A minibinder for fertilization-independent endosperm protein

An arginine, flanked by two tryptophans on a strand near the end of the target's chain, is the landmark of this site on fertilization-independent endosperm protein from Pentapetalae. The starting design, a 92-residue minibinder, lays a strand alongside it and brings a helix and a loop against the surrounding surface. Every structure and binding effect described here is computed, not measured.

Target sequence: MSILSNSGIFCALTYFLLFEQSFVGHGDSVNEIRTQPLKPSLVVSASKDESVRLWNVHTGVCILIFAGAGGHRNEVLSVDFHPSDMYRIASCGMDNTVKIWSMKEFWPSVEKSFTWTDLPSKFPTKYVQFPVFIASVHSNYVDCNRWLGDFVLSKSVDNEIVLWEPRTKDQSPGEGTVDILQKYPVPECDIWFIKFSCDFHYNAAAIGNREGKIFVWELQTSPPSLIARLSHAQSKSPIRQTAMSFDGSTILSCCEDGTIWRWDAVSSSSSSSSSQV

Starting binder sequence: MSDLSELARARNLEFLQRLLEFLLNIEVSDDDDDGRERSAELPTVDANGNEVLQEVVVSEKRLDDVESDSEREWRPNPFTVRPTGRTRRLPR

Structure prediction before any mutation:
């Protein structure tokens, strides 16, 4: 049953709060993990130790560590694989930056990880010290980033998600300029550590706020359209993460009070234009 | 730094993905009786690093018919999720 989102969008925060002792037992060093949509054995992790790591979870090896002179200077909060370029990832975190990395020079190590038969600890893990692009779009922690084609969605604590494009022409690997393409307002979303999610086709993004409300923005239109605002009198605690079904018709939210809310779009099939073919 | 801990985290996110898939596909009960609990065994890694199937119980909460701005277009269904004390090793 793989009609669900392949992005690995998880309600990790709510489950982490509920199961930390029974699930992992001890201090969690990871803030987010994502699966490569084109090579599902490949996983990237955003770590509290200021690194991003690439794993082959089938063979159990750590292939690459994105850290060093050009790396993040505080916890990494979010990481994402480019949807069509297997070599690119974007990471963001508590140093207020989004960094774009390329694995192209290191791809032979990725290939070796698929056929590795020795102990995983013996794999010759390599360091990737320099991103190919550094963006300073935000002035505070960047909680979440996701690719939208070659564009990037990211958010801080400014009550908005920002869609932007890196200018990667002949810029050096250092800090570059960005083109801001769109902003998606999200009221009362001004506390740290709220993530947004997207449906499989990237037609919509869902994000919760500190009042327990969910906002759903249409992503691929101009001007942007707020498709839904989900609220209920009994949903009042902050929502840290959401998840969307494949077609965006079901949304889960993970509330600080330990509840998970599922919202199903009211079917129009019972009231639809059944006279059309 | 903690290579083993991060790998265990990667496998535990499979658990979360499977839980999300379970929650997204659970049939919401029309009957207001004891059909509001479901259980599943989901793969995860225990504190010792063993691959196990963890039993979880998902309970629907009944909502009052109090007005909601969004309920006309979206049906809300709150759940709670709890692990039970039951695990078993995954088949090899």
């Amino acid at each position: 049953m793989s009609i669900l989102s392949n992005s690995g969008i998880f309600c990790a925060l709510t489950y982490f709060l509920l199961f930390e002792q029974s699930f992992v037992g001890h201090g969690d060093s990871v803030n987010e993990i994502r699966t490569q949509p084109l090579k599902p054995s490949l996983v990237v992790s955003a770590s509290k130790d200021e690194s991003v790591r690439l794993w082959n979870v089938h063979t159990g090896v750590c292939i690459l560590i994105f850290a060093g002179a050009g790396g993040h200077r505080n916890e990494v909060l979010s990481v994402d694989f480019h949807p069509s370029d297997m070599y690119r990832i974007a990471s963001c975190g508590m140093d207020n930056t989004v960094k774009i990395w390329s694995m192209k020079e290191f791809w032979p190590s990725v290939e070796k990880s698929f056929t590795w038969t020795d102990l995983p600890s013996k794999f010759p893990t390599k360091y990737v010290q320099f991103p190919v692009f550094i963006a300073s779009v935000h002035s505070n922690y960047v909680d979440c980033n996701r690719w939208l084609g070659d564009f990037v969605l990211s958010k801080s604590v400014d009550n908005e998600i920002v869609l932007w494009e890196p200018r990667t022409k002949d810029q050096s690997p250092g800090e570059g300029t960005v083109d801001i393409l769109q902003k998606y307002p999200v009221p009362e979303c001004d506390i740290w550590f709220i993530k947004f999610s997207c449906d499989f086709h990237y037609n919509a993004a869902a994000i919760g706020n500190r009042e327990g409300k969910i906002f759903v923005w249409e992503l691929q239109t101009s001007p942007p359209s707020l498709i839904a605002r989900l609220s209920h009198a009994q949903s009042k605690s902050p929502i840290r993460q959401t998840a969307m079904s494949f077609d965006g018709s079901t949304i889960l939210s993970c509330c600080e009070d330990g509840t998970i809310w599922r919202w199903d779009a009211v079917s129009s099939s019972s009231s639809s234009s059944s006279s059309q073919v | 730094m903690s290579d083993l801990s991060e790998l265990a985290r990667a496998r535990n996110l499979e658990f979360l993905q499977r839980l999300l898939e379970f929650l997204l596909n659970i049939e919401v009960s029309d009957d207001d009786d004891d059909g509001r609990e479901r259980s599943a065994e989901l793969p995860t890694v225990d504190a010792n690093g063993n691959e196990v199937l963890q039993e979880v119980v998902v309970s629907e909460k009944r909502l009052d018919d109090v007005e909601s701005d969004s309920e006309r277009e979206w049906r809300p269904n709150p759940f709670t999720v709890r692990p039970t004390g039951r695990t078993r090793r995954l088949p090899r």

All replacements are in the binder, and each variant is built on the best design so far.

1. According to the prediction, Arg11→His with Phe79→Leu leaves the binder about as good at holding the target. Helix position 11 has no stable contact in either form. On the binder's strand, Leu79 retains the backbone hydrogen bond to target Ile260 and the contact with Arg262, and also rests against Ile260, as the binder settles a little differently. Leucine appears to be an adequate hydrophobic substitute here, but the starting design stays.

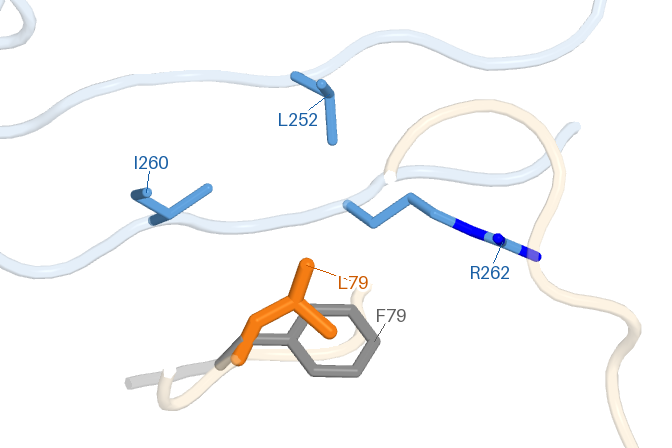
Phe79→Leu beside target Leu252, Ile260 and Arg262, with the old side chain in gray, the new one in orange and target residues in blue. Each close-up shows one of several predicted models, with close polar atoms joined by dashes; the text counts only contacts that most of the models share.

2. Once Ser2→Gln is introduced, the predicted binding is neither tighter nor weaker. Ser2, at the start of the helix, makes no lasting contact, and the longer glutamine only grazes target Arg53. So marginal a touch probably adds little, and the replacement is not kept.

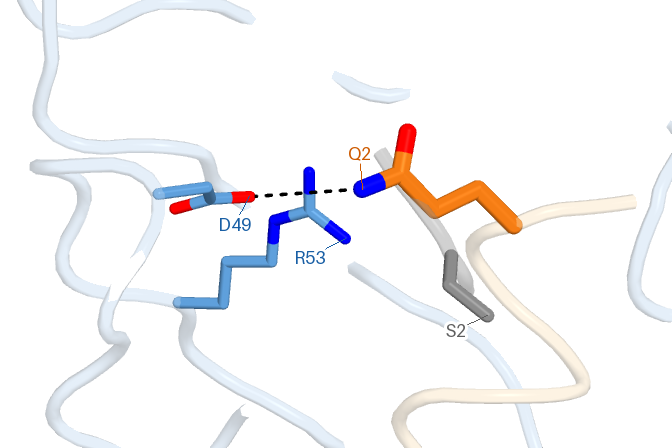
Ser2→Gln with target Asp49 and Arg53.

3. The binder is changed by Leu20→Ile and Thr80→Val, with no appreciable net effect on computed binding. Helix residue Leu20 lies against target Ala243 and Leu252; isoleucine, branched closer to the backbone, retains only Leu252. Strand position 80 brushes target Thr259 in either form. The binder moves but seems to tolerate these conservative replacements, and the starting design stands.

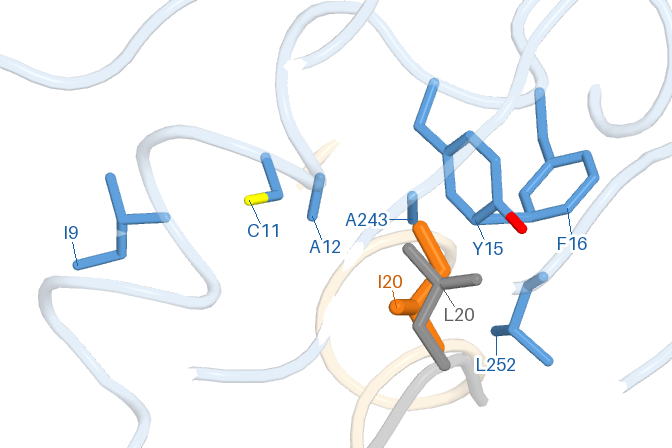
Leu20→Ile among target Ala12, Phe16, Ala243 and Leu252.

4. With Glu6→His and Trp74→Ile, the complex is predicted to form less readily. In the helix, Glu6 contacts target Val30 and Trp55 and forms a salt bridge with Arg53, whereas histidine merely skims Gly60. On the strand, Trp74 spreads across target Ala228, Leu230, Ser249, Ile251 and Trp263 through Ala265; the smaller isoleucine loses Ala228, Ser249 and Ile251. The binder also repositions. Either the lost salt bridge or the poorer hydrophobic filling could be responsible, and both replacements are dropped.

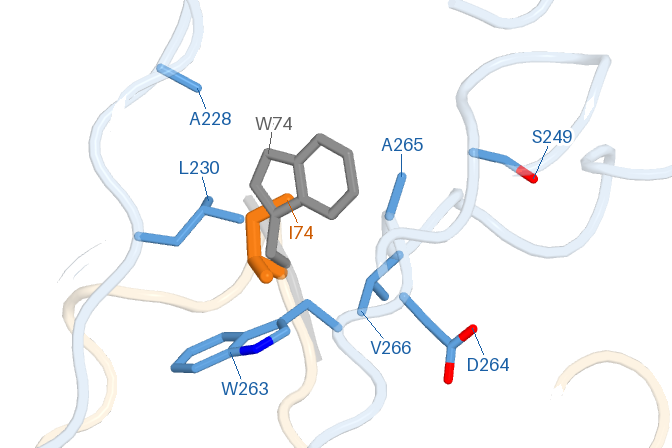
Trp74→Ile with target Ala228, Leu230, Ser249 and Trp263.

5. In models of the complex, the Pro78→Arg variant binds more favorably than the best design so far. Pro78, on the binder's strand, touches only target Trp261. Arginine preserves that contact, lies along Thr259 and hydrogen-bonds to Gln234, while the binder adjusts its position. The gain plausibly comes from a long side chain whose stem can cover nonpolar surface while its tip reaches a polar partner. Arg78 is carried forward.

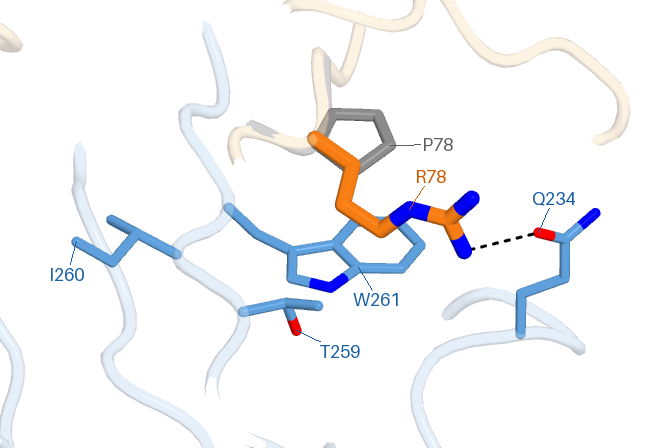
Pro78→Arg with target Gln234, Thr259 and Trp261.

6. Set against the best design so far, the variant with Phe15→Tyr and Phe79→Asp ranks far lower for predicted binding. Helix residue Phe15 has no persistent target contact, while Phe79 pairs with the backbone of target Ile260 and leans on Arg262. The variant cannot be placed reliably, so its contacts are unknown. A short, charged aspartate may be a poor substitute for the hydrophobic ring, even near an arginine, though Tyr15 cannot be cleared. Neither is kept.

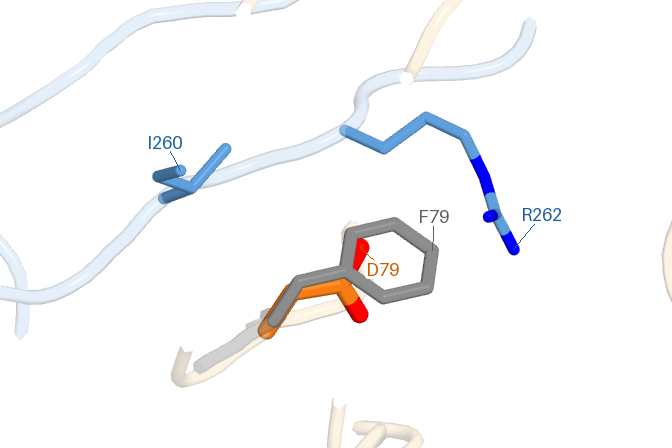
Phe79→Asp with target Ile260 and Arg262.

7. The prediction is that Arg78→Gln with Phe79→Leu makes the binder worse at holding the target. Gln78 still meets target Thr259 but loses the hydrogen bond to Gln234 and the contact with Trp261, and the binder sits differently. Leu79 makes the same contacts as in variant 1, where it is tolerated. This points to the shorter, uncharged side chain at position 78 as the likelier cause, and the pair is discarded.

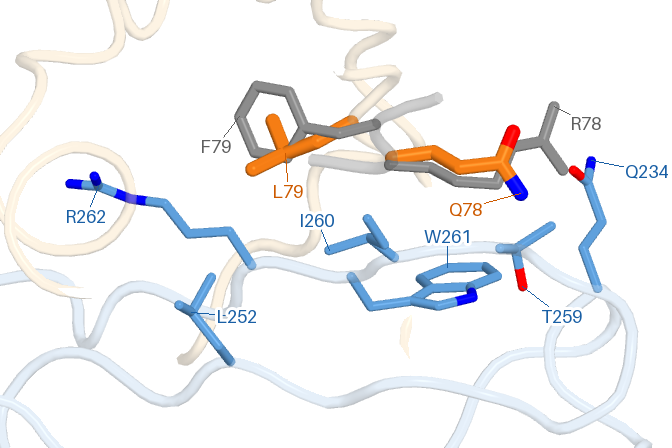
Arg78→Gln and Phe79→Leu with target Gln234, Thr259, Ile260, Trp261 and Arg262.

8. Once Arg9→His and Pro83→Glu are introduced, the binder is expected to bind more weakly. From the helix, Arg9 runs along the target loop from Gly27 to Val30, hydrogen-bonding to Ser29 and the Gly27 backbone; histidine touches only Val30. Strand residue Pro83 nestles against target Phe16 and Phe19, which the charged glutamate abandons. The binder shifts as well. Lost polar contacts, lost nonpolar contacts or both may account for the decline, and neither replacement is retained.

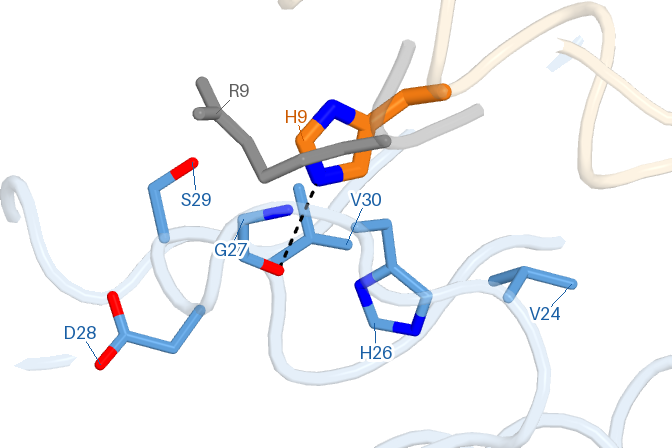
Arg9→His beside the target loop containing Gly27, Asp28, Ser29 and Val30.

9. The binder is changed by Trp74→Tyr, and the computed consequence is impaired binding. Tyrosine preserves most of the tryptophan's contacts, including target Leu230, Ile251 and Trp263, and gains Ala228 while losing Ser249. Binder Pro83 also parts from target Phe16. Because this replacement comes alone, it shows that an aromatic ring as such does not suffice in the model. The broader indole probably fills this surface better than tyrosine or the earlier isoleucine, and Trp74 stays.

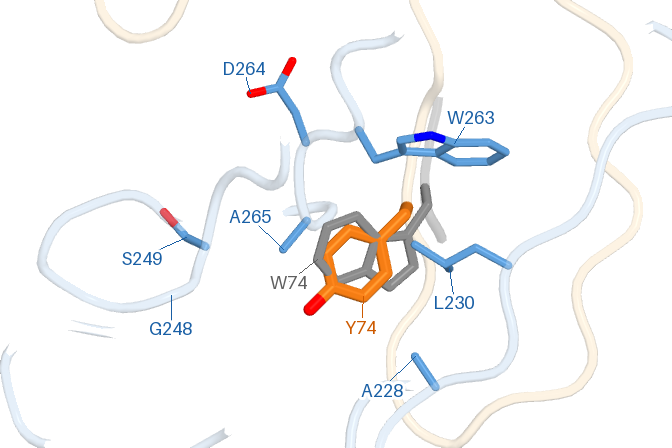
Trp74→Tyr with target Ala228, Leu230, Ser249 and Trp263.

10. Upon the strand replacements Asn77→Glu and Arg82→His, the modelled complex forms much less readily. Glu77 maintains the backbone pairing with target Arg262, and position 82 loses only a faint touch on target Phe16. The binder moves, and its helix loses contact with target Ser29 and Ser245. These differences hardly explain so large a decline, although added negative charge near target Asp264 might contribute. The pair is dropped.

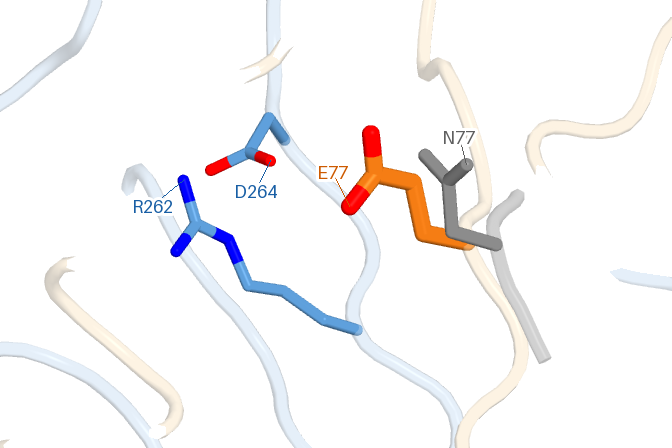
Asn77→Glu with target Arg262 and Asp264.

11. In the computed complex, the variant with Leu24→Met and Leu63→Met binds more favorably than the best design so far. In the helix, Met24 retains leucine's contacts with target Met244, Ser245, Thr250 and Leu252 and its backbone hydrogen bond to Arg262, and adds Ala243. In the loop, Met63 retains target His232 and Trp261 and adds Gln234. Methionine's longer, flexible chain seems to follow both surfaces more closely. Their separate contributions are unknown, and both are carried forward.

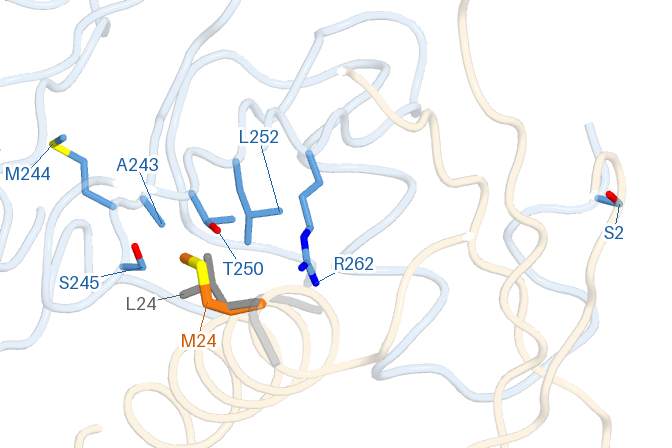
Leu24→Met among target Ala243, Met244, Ser245, Thr250, Leu252 and Arg262.

12. Compared with the best design so far, the variant with Arg72→Val and Pro76→Trp ranks far lower in predicted binding. Loop residue Arg72 only brushes target Ser249 and Ala265, whereas valine sits against Ala265. Strand residue Pro76 lies against target Trp261 and Trp263; tryptophan retains both and adds His232. Yet the binder is displaced, and its Glu67 loses side-chain contact with target Ser231 and Ala233. The local gains do not explain the result; perhaps the indole is too bulky for a space that suits proline. Neither replacement is kept.

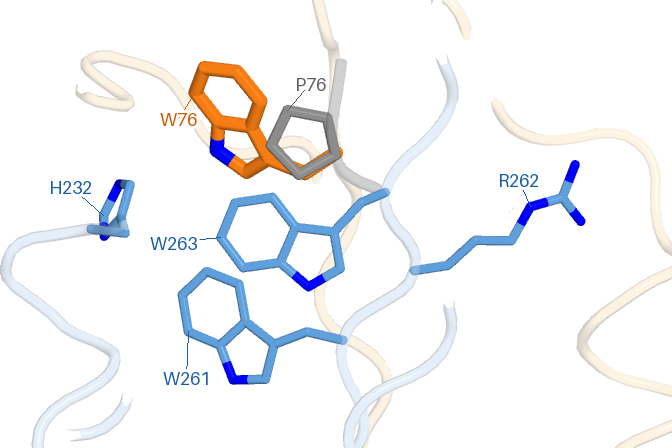
Pro76→Trp with target His232, Trp261 and Trp263.

13. According to the prediction, Asp3→Pro with Phe79→Ala makes the binder much worse at holding the target. Helix residue Asp3 forms a salt bridge with target Arg53 and touches Trp55 and Cys62, all of which proline loses. Ala79 preserves the backbone bond to target Ile260, but its methyl group reaches neither Ile260 nor Arg262. The binder shifts, and its Glu6 and Leu7 leave target Trp55. Two separate anchors appear to weaken at once, so neither can be singled out, and both replacements are discarded.

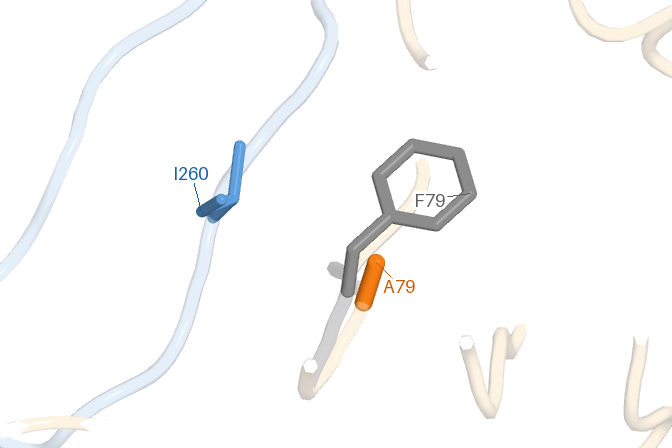
Phe79→Ala with target Ile260, the old binder being superimposed on the new pose.

14. With Arg9→Gln in place, the binder is expected to be about as tight as before. Arg9 here touches target Gly27, forms a salt bridge with Asp28 and hydrogen-bonds to Ser29. Glutamine instead lies against Ser29 and Val30 and hydrogen-bonds to the Val30 backbone. The charge thus seems dispensable when another hydrogen bond is available, something the histidine in variant 8 lacks. Arg9 stays.

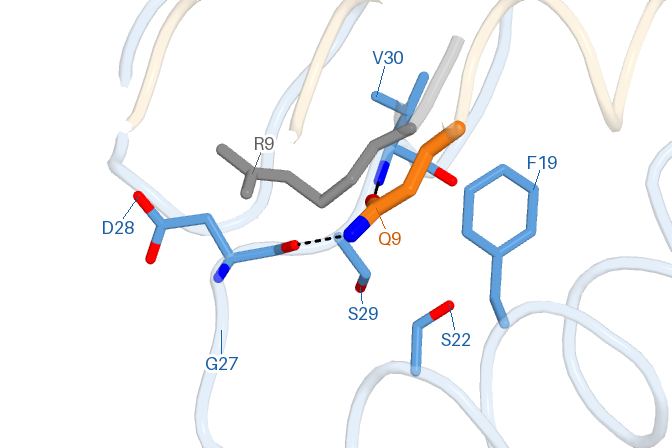
Arg9→Gln beside target Gly27, Asp28, Ser29 and Val30.

15. The binder's helix is changed by Glu6→Gln and Ala10→Val, and predicted binding is enhanced. Glu6 by now touches target Trp55 and hydrogen-bonds to Ser29, but lies close to the like-charged Asp49. Neutral glutamine hydrogen-bonds to Asp49 and Ser47 and fits against Val30, Arg53 and Trp55. Ala10 scarcely reaches target Val30 and Ile33, whereas valine settles against Ile33 and Trp55. Relief of repulsion and fuller hydrophobic contact are both plausible causes, and both replacements are kept.

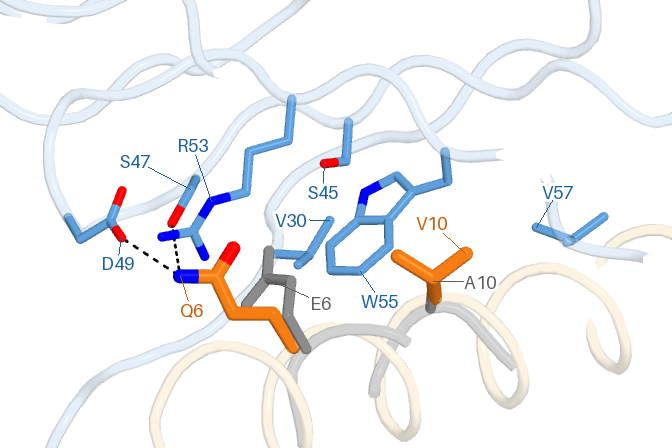
Glu6→Gln and Ala10→Val with target Val30, Ser47, Asp49, Arg53 and Trp55.

The best design overall combines Glu6→Gln, Ala10→Val, Leu24→Met, Leu63→Met and Pro78→Arg. It is predicted to bind far better than the starting design, with a confidently modelled interface.

Final binder sequence: MSDLSQLARVRNLEFLQRLLEFLMNIEVSDDDDDGRERSAELPTVDANGNEVLQEVVVSEKRMDDVESDSEREWRPNRFTVRPTGRTRRLPR

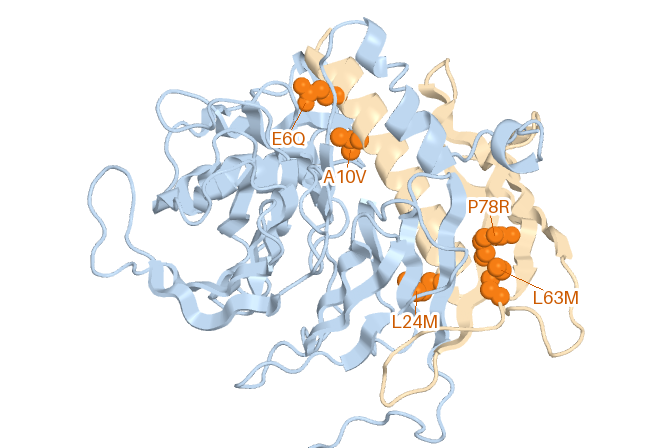
The final complex, with the target in pale blue, the binder in pale orange and side chains that differ from the start as orange spheres.

The predictions favor a binder strand that pairs, backbone to backbone, with target Ile260, Arg262, Asp264 and Val266. Along it they favor tryptophan at binder position 74, against target Leu230, Ile251 and Trp263, and arginine at 78, reaching past target Trp261 to Gln234. Position 79 appears to need a sizable hydrophobic side chain, phenylalanine or leucine. The best design also retains the compact Pro76 and neutral Asn77.

Elsewhere, the evidence comes largely from paired replacements. It favors methionine at binder positions 24 and 63, near target Leu252 and Trp261 respectively, and at the start of the helix Asp3 opposite target Arg53, a neutral amide at 6 beside target Asp49, and valine at 10 against target Ile33 and Trp55. Position 9 accepts arginine or glutamine.

The clearest things to avoid are a smaller side chain at binder position 74 and, probably, a shorter one at 78. Aspartate or alanine at 79, tryptophan at 76, glutamate at 77 or 83, proline at 3 and histidine at 6 or 9 also warrant caution, although each accompanies weaker predicted binding only alongside another replacement.